The starting design is an 85-residue minibinder that lays its second and third helices across the strands of its target, a LAGLIDADG homing endonuclease domain-containing protein from a marine sediment metagenome. The loop between those helices reaches a target helix. Structures and effects alike are computed, and none has been confirmed by experiment.

Target sequence: MCLEAYAAGIMDGDGSIQIQELHDRRTPVTKTRYRFIIYLAGCERAPIDLLCDQWGGGICETQTLTGRSYFKWWVMGDKATRFLEDILPYLVGKTDQALLALEFQHKDRDATDDKAMRARMRTLATRGKNSVTA

Starting design: GKKKFLEDLLKFHEDALKEAGLEKDEEAMDLKYLINGQIKDAEEGEEVTDEDIENTVMMVLHYFKMNSGDEEILSRLKALMRAFI

Predicted starting complex, target first:
């Protein structure tokens, strides 16, 4: 089984690629910076364990109000970059979002407008949700 | 609403870090900064979805499970979650 192709399928269906705002209020001068993160949710532990074993990240199990378990996996930083690079050849629905995230990670930080890239990512995510109907 | 919940979550996170001796941990600080970013979004009229909040809470829950294991801290977080509408 090609794990990268399997992961791309899950990512296209149930994944989320986000650029997050991190806002520091502690100092006399407030700072805002941005990072990208990937979330995946699932009803079954086994696919989530496979992703975590291969690419790292965090796993959390929680329960719905009715007591049904579900699982969430997330990955960020260099591990998330590696994940997107590995699965990129197999992505269909989220290819543009993955390319934007990789652009975000690889660009020269001196000239970066991270807020604008976050806005672009949110637009792409909305377009993707509208393209995938129940 | 959502801004008040995020402010309560930030207070919980800061208090729990102090109790656990984790105030300077880099991952803990990044979670604080994430919560602050969502509060800033709410203040500026940007959408903060229920999923955004759920993801943040699950990361906070995971953080304390892995770095403290204090059941009293986890119980307080779960109680805070139940207060969210």
């Amino acid at each position: 089984m090609c794990l990268e192709a399997y992961a791309a399928g899950i990512m296209d269906g149930d994944g989320s690629i986000q650029i997050q705002e991190l806002h520091d209020r502690r100092t006399p001068v407030t700072k805002t910076r941005y990072r990208f993160i990937i979330y995946l949710a699932g009803c079954e532990r086994a696919p989530i364990d496979l992703l975590c074993d291969q690419w790292g990240g965090g796993i959390c199990e929680t329960q719905t109000l009715t007591g049904r378990s579900y699982f969430k996996w997330w990955v960020m930083g260099d591990k998330a970059t590696r994940f997107l690079e590995d699965i990129l050849p197999y992505l269909v629905g989220k290819t543009d979002q993955a390319l934007l995230a990789l652009e975000f990670q690889h660009k020269d930080r001196d000239a970066t407008d991270d807020k604008a890239m976050r806005a672009r990512m949110r637009t792409l995510a909305t377009r993707g949700k509208n393209s995938v109907t129940a | 609403g959502k801004k008040k919940f995020l402010e309560d979550l930030l207070k919980f996170h800061e208090d729990a870090l102090k109790e656990a001796g984790l105030e300077k941990d880099e991952e803990a600080m990044d979670l604080k900064y994430l919560i602050n970013g969502q509060i800033k979004d709410a203040e500026e009229g940007e959408e903060v979805t229920d999923e955004d909040i759920e993801n943040t809470v699950m990361m906070v829950l995971h953080y304390f499970k892995m770095n403290s294991g204090d059941e009293e801290i986890l119980s307080r977080l779960k109680a805070l979650m139940r207060a969210f509408i």

Each variant is built on the running best and compared with it. Edited residues are always the binder's, and the partners they touch are the target's.

We begin with isoleucine 39 to glycine and methionine 59 to isoleucine. Ile39, in helix 2, grazes the target's Arg25, while Met59, in helix 3, rests on Ile37, Tyr39 and Trp74. The predicted effect is strongly negative, and no reliable complex emerges. Glycine may weaken the helix, or branched isoleucine may fit those strands poorly.

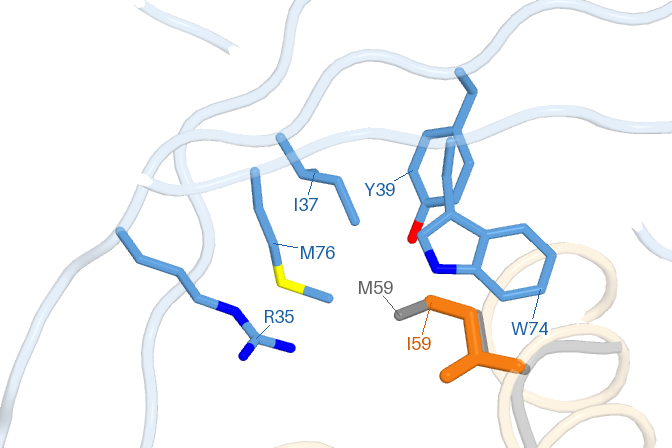
Methionine 59 to isoleucine, old side chain gray and new orange, with the target's Ile37, Tyr39 and Trp74 in blue. Only one of the repeated predictions is pictured each time, with dashes for its possible hydrogen bonds; the text counts only contacts that most of the models share.

Next come leucine 34 to aspartate, lysine 40 to glutamate, asparagine 55 to glutamate and methionine 58 to glutamine. Leu34 touches Gln20 and Leu22, Lys40 pairs with Glu21, Asn55 hydrogen-bonds to Lys72, and Met58 covers Cys60, Thr62, Tyr70 and Lys72. This variant is predicted to bind far worse, with no dependable placement. It plausibly suffers from lost nonpolar packing and an acid facing Glu21.

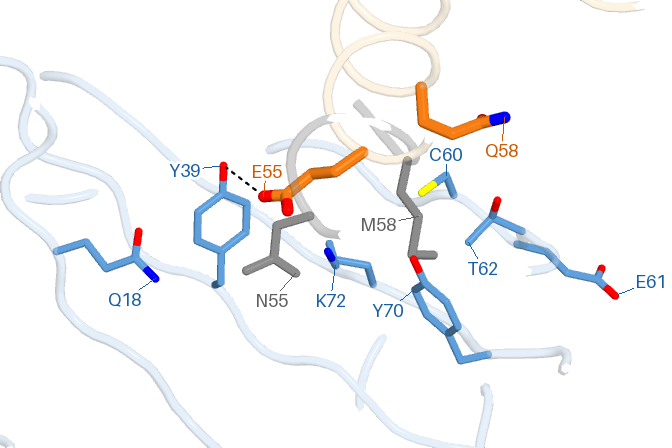
Methionine 58 to glutamine and asparagine 55 to glutamate, with the target's Tyr39, Cys60, Thr62 and Lys72.

Now take tyrosine 33 to serine and glutamate 54 to phenylalanine. Tyr33 lies along the target's Leu22, His23 and Asp24 and hydrogen-bonds to Arg26; Glu54 engages Tyr70 and Lys72. The predicted effect is neutral, so the start stays. Ser33 loses Arg26 but keeps the backbone hydrogen bond to His23, and Phe54 gives up the Lys72 salt bridge while leaning on Thr62 and Tyr70. New packing may offset the lost polar contacts.

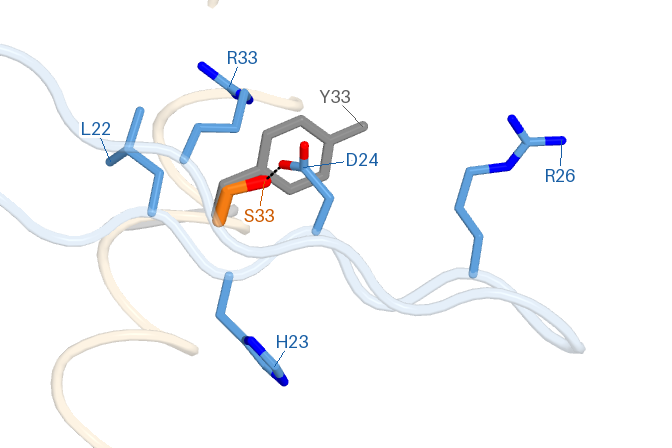
Tyrosine 33 to serine, with the target's Leu22, His23, Asp24 and Arg26.

We try lysine 40 to isoleucine with aspartate 41 to glutamate. Lys40 contacts Glu21 and His23, and Asp41 pairs with Arg118. Here the predicted effect is negative. Glu41 keeps its partner and Ile40 still touches His23, so the missing Glu21 salt bridge is a likely cost.

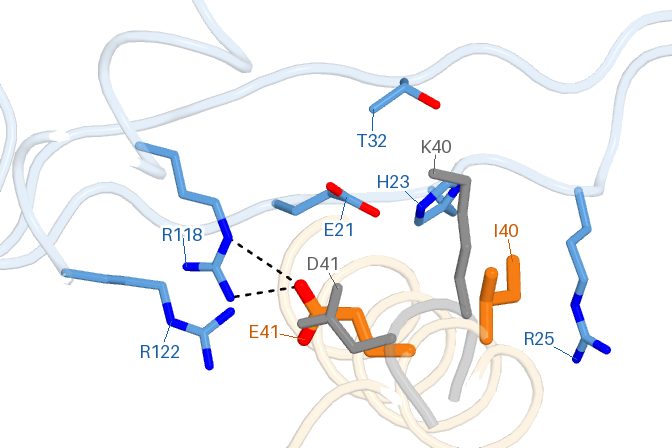
Aspartate 41 to glutamate and lysine 40 to isoleucine, with the target's Glu21, His23 and Arg118.

Another variant combines glutamate 47 to glutamine, glutamate 54 to aspartate, methionine 58 to lysine and leucine 61 to glutamine. Glu47's backbone bonds to Arg122, Glu54 pairs with Lys72, and Met58 and Leu61 both touch Cys60. It is predicted to bind much worse and finds no convincing position. Lys58 would bring positive charge beside the target's Lys72, one possible cause.

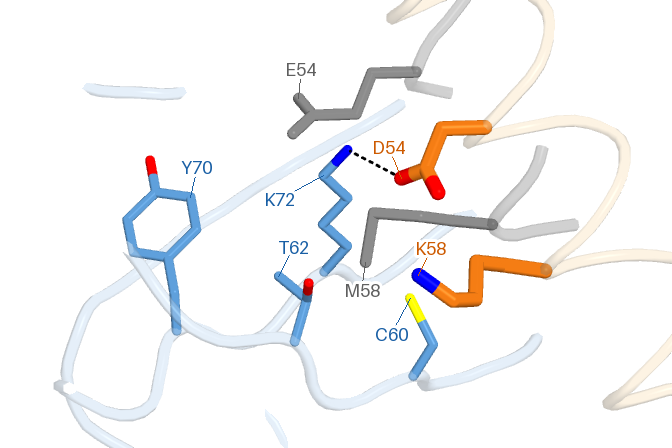
Methionine 58 to lysine and glutamate 54 to aspartate, with the target's Cys60, Thr62, Tyr70 and Lys72.

Consider glutamate 46 to aspartate and asparagine 55 to arginine. Glu46, in the loop, pairs with Arg122; Asn55 sits against Tyr39 and Lys72. A large negative effect is predicted, with the docking left uncertain. Arginine may crowd and repel Lys72, or the shorter acid may miss Arg122.

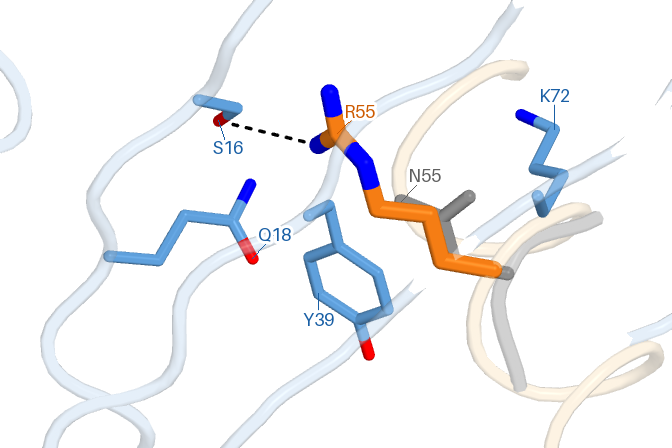
Asparagine 55 to arginine, with the target's Tyr39 and Lys72.

Then we have tyrosine 33 to methionine, leucine 34 to isoleucine, methionine 58 to glycine and methionine 59 to tryptophan. Tyr33 and Leu34 meet the target around Leu22, while the methionines span Cys60 to Trp74. The design is predicted to bind far worse, without a trustworthy arrangement. Glycine beside bulky tryptophan could spoil the fit of helix 3.

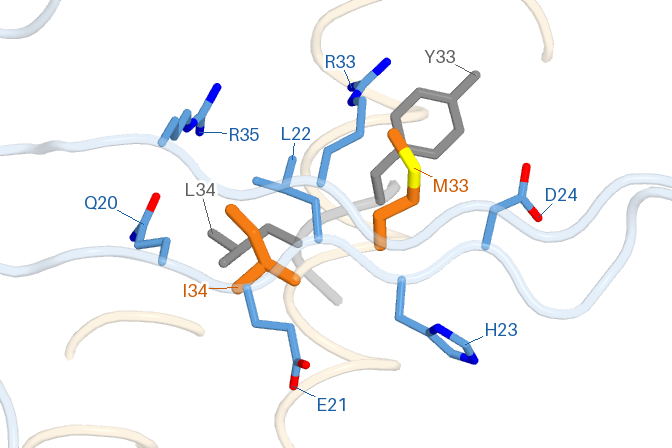
Tyrosine 33 to methionine and leucine 34 to isoleucine, with the target's Gln20, Leu22, His23 and Asp24.

Our next edits are lysine 4 to alanine, tyrosine 33 to aspartate, methionine 59 to glutamate and tyrosine 63 to histidine. Lys4 and Tyr63 have no steady partners, Tyr33 runs along Leu22 to Arg26, and Met59 lies on Ile37, Tyr39 and Trp74. The predicted effect is positive, and this becomes the running best. Asp33 forms salt bridges with the target's Arg26 and Arg33, despite nearby Asp24. Glu59 pairs with Arg35, hydrogen-bonds to Tyr39 and still touches Trp74. Matching these arginines with acids probably helps, though neither edit is isolated.

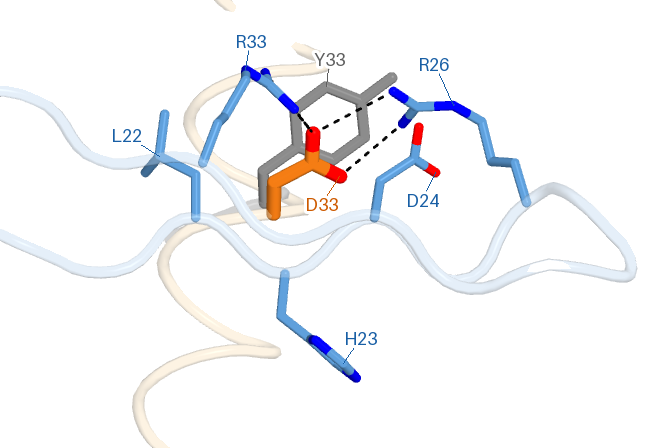
Tyrosine 33 to aspartate, with the target's Asp24, Arg26 and Arg33.

From there we test aspartate 41 to threonine, aspartate 52 to glycine, glutamate 54 to glutamine and histidine 62 to lysine. The old residues meet Arg118, Gln18 (faintly), Lys72 and Trp74, respectively. The predicted effect is sharply negative, leaving no credible complex. Stripping acids and adding lysine probably suits this basic surface badly.

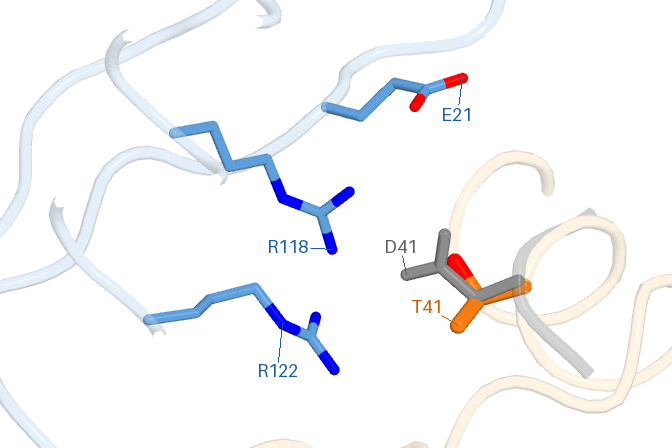
Aspartate 41 to threonine, laid onto the earlier design's pose, with the target's Glu21, Arg118 and Arg122.

Now come methionine 29 to leucine, asparagine 36 to leucine, asparagine 55 to glutamine and glutamate 59 to glutamine. Met29 touches Arg26, Asn36 touches His23 and Arg25, Asn55 bonds to Lys72, and Glu59 to Arg35 and Tyr39. This combination is predicted to bind far worse. Leu29 lets go of Arg26, Leu36 of His23 and Gln55 of Lys72, while Gln59 keeps only Trp74. The lost polar bonds likely contribute.

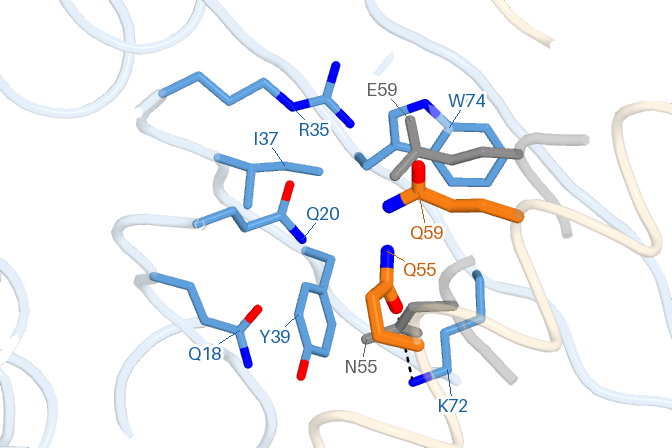
Glutamate 59 to glutamine and asparagine 55 to glutamine, with the target's Arg35, Tyr39, Lys72 and Trp74.

We turn to methionine 29 to leucine, lysine 32 to isoleucine, methionine 58 to glutamine and glutamate 59 to tyrosine. Met29 and Lys32 sit by Arg26, Met58 covers Cys60, Thr62 and Lys72, and Glu59 pairs with Arg35. The predicted effect is heavily negative. Leu29 and Ile32 both touch Arg26, but Gln58 holds only Thr62, and Tyr59 settles on Ile37 and Trp74 without a salt bridge. The binder's Glu51 and Glu54 also lose Lys72, suggesting a loosened helix 3.

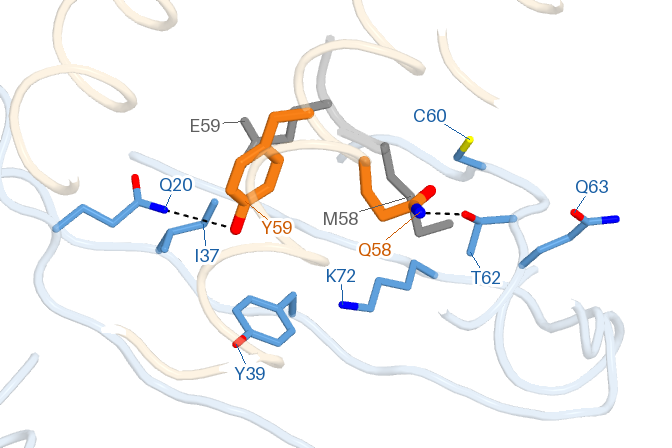
Glutamate 59 to tyrosine and methionine 58 to glutamine, with the target's Ile37, Tyr39, Cys60 and Thr62.

Next are lysine 32 to valine and isoleucine 85 to glutamine. Lys32 is close to the like-charged Arg26, and Ile85, at the chain's end, brushes Leu65. The pair is predicted to bind better and is carried forward. Val32 only skims Arg26, and Gln85 rests on Leu65. Relieved repulsion, the added packing or both may be responsible.

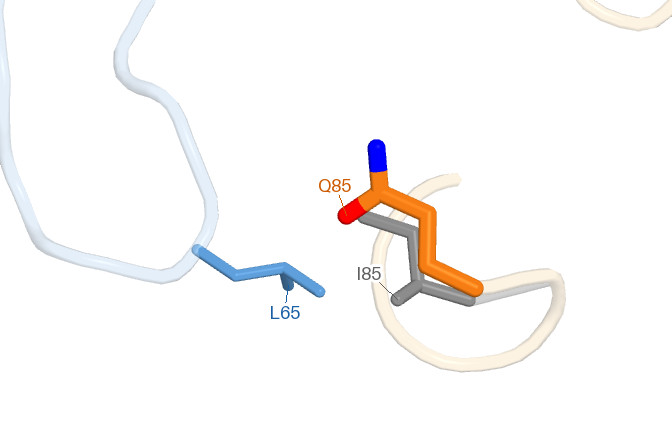
Isoleucine 85 to glutamine, with the target's Leu65.

We follow with methionine 29 to isoleucine, aspartate 50 to alanine, glutamate 54 to aspartate and methionine 81 to tyrosine. Met29 touches Arg26, Glu54 now pairs only with Lys72, and the others lack steady partners. A positive effect is predicted, giving a new running best. Asp54 keeps Lys72 and adds a hydrogen bond to Tyr70, while Ile29 grazes Arg26 and Arg33. The shorter acid may fit well, but it also appeared in a much poorer variant, and other contacts vanish here, including Gln85's with Leu65. The contacts explain this gain only partly.

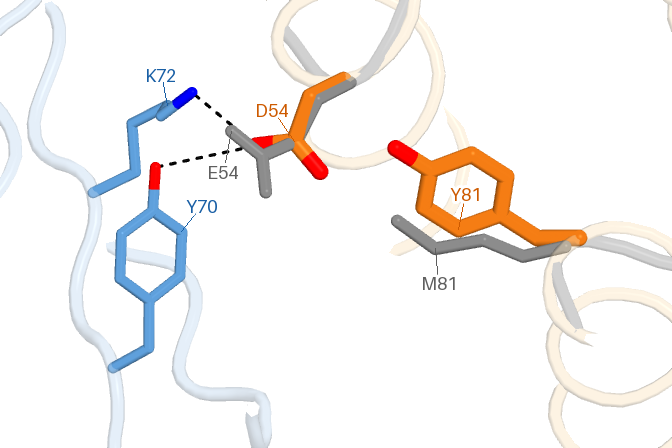
Glutamate 54 to aspartate and methionine 81 to tyrosine, with the target's Tyr70 and Lys72.

Now consider asparagine 36 to leucine, glutamate 43 to serine, glutamate 47 to histidine and aspartate 54 to methionine. Asn36 meets His23 and Arg25, Glu43 skims Arg25, Glu47's backbone bonds to Arg122, and Asp54 holds Tyr70 and Lys72. The variant is predicted to bind much worse. The binder shifts: His47 keeps the backbone bond, but Leu36 loses His23, and Ser43 and Met54 have no steady partners. Losing acids against a basic surface may contribute.

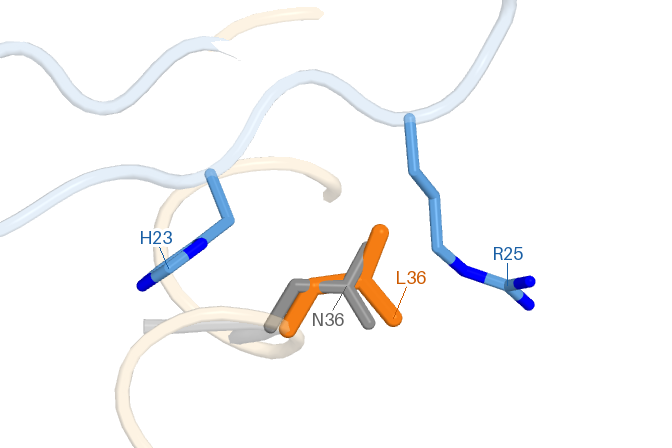
Asparagine 36 to leucine, with the target's His23 and Arg25.

Then come aspartate 33 to tyrosine and histidine 62 to methionine. Asp33 pairs with Arg26 and Arg33, and His62 lies on Trp74. The predicted effect is negative. Met62 keeps Trp74 and adds Cys60, while Tyr33 retains the His23 backbone bond but forfeits the salt bridges, which seems the likelier cost.

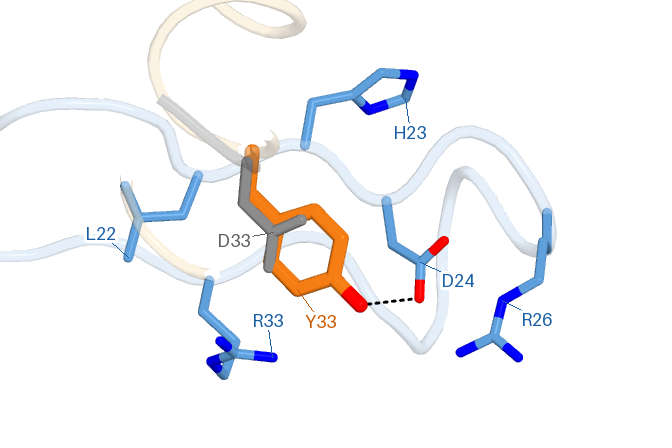
Aspartate 33 to tyrosine, with the target's His23, Asp24, Arg26 and Arg33.

We also try aspartate 30 to valine, aspartate 33 to serine, glutamate 59 to leucine and leucine 61 to lysine. The acids engage the target's Arg26, Arg33 and Arg35, and Leu61 touches Cys60. The predicted effect is large and negative, with no well-defined complex. Serine at 33 was tolerated earlier, so the combined loss of acids, or the added lysine, is the more plausible cause.

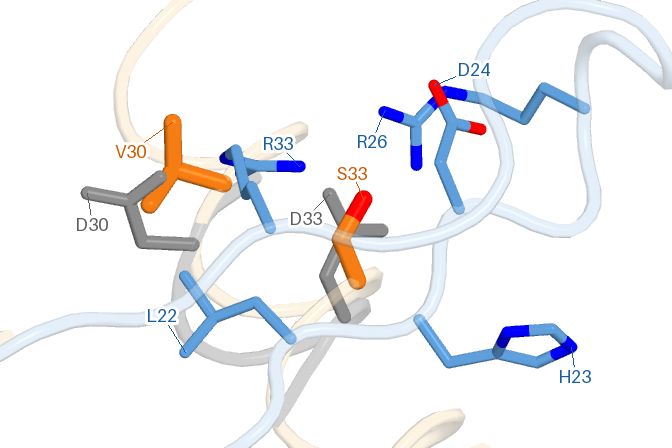
Aspartate 33 to serine and aspartate 30 to valine, laid onto the earlier design's pose, with the target's Leu22, Arg26 and Arg33.

Take valine 32 to tyrosine, lysine 40 to asparagine, aspartate 54 to tryptophan and glutamine 85 to methionine. Val32 and Gln85 lightly touch Arg26 and Leu65, while Lys40 pairs with Glu21 and Asp54 with Lys72. This design is predicted to bind far worse, and its placement is unreliable. Removing salt bridges from both helices together may be too much.

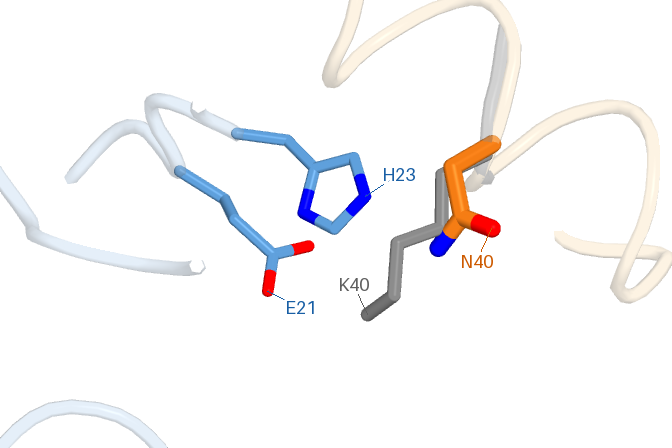
Lysine 40 to asparagine, laid onto the earlier design's pose, with the target's Glu21 and His23.

The best design overall is therefore the one that introduced Asp54. It carries Ala4, Ile29, Val32, Asp33, Ala50, Asp54, Glu59, His63, Tyr81 and Gln85, and is predicted to bind far better than the start, with a confidently modelled interface.

Final design: GKKAFLEDLLKFHEDALKEAGLEKDEEAIDLVDLINGQIKDAEEGEEVTAEDIDNTVMEVLHHFKMNSGDEEILSRLKALYRAFQ

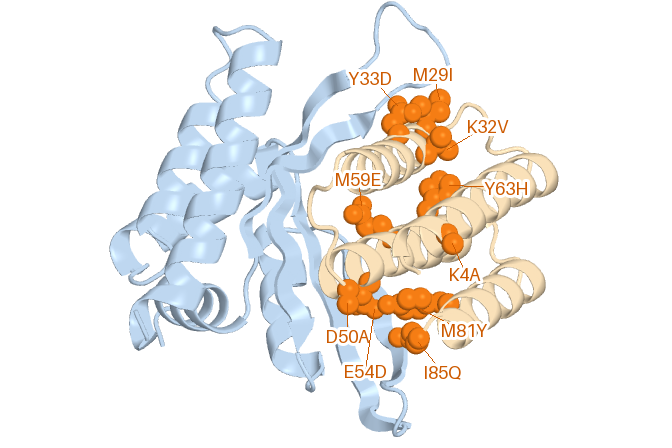
The whole final complex, target pale blue and binder pale orange, with side chains that differ from the start as orange spheres.

So what does this target want? Because edits always came in groups, the answer rests on patterns. The predictions favor acids facing its basic residues: binder positions 30 and 33 at Arg33 and Arg26, 59 at Arg35, 41 at Arg118 and 46 at Arg122. Aspartate at 54 serves Tyr70 and Lys72, although phenylalanine was tolerated there in one pairing. Position 40 favors the opposite charge, a lysine for the target's Glu21.

Between these charges, the predictions favor the binder's compact, polar Asn36 by the target's His23 and Asn55 by Tyr39 and Lys72. They keep nonpolar Leu34 against Gln20, Met58 and Leu61 over Cys60, and the His62 ring on Trp74. They argue against positive charge beside the target's Arg26 or Lys72, glycine in the contacting helices, polar replacements for Met58, and giving up several salt bridges at once.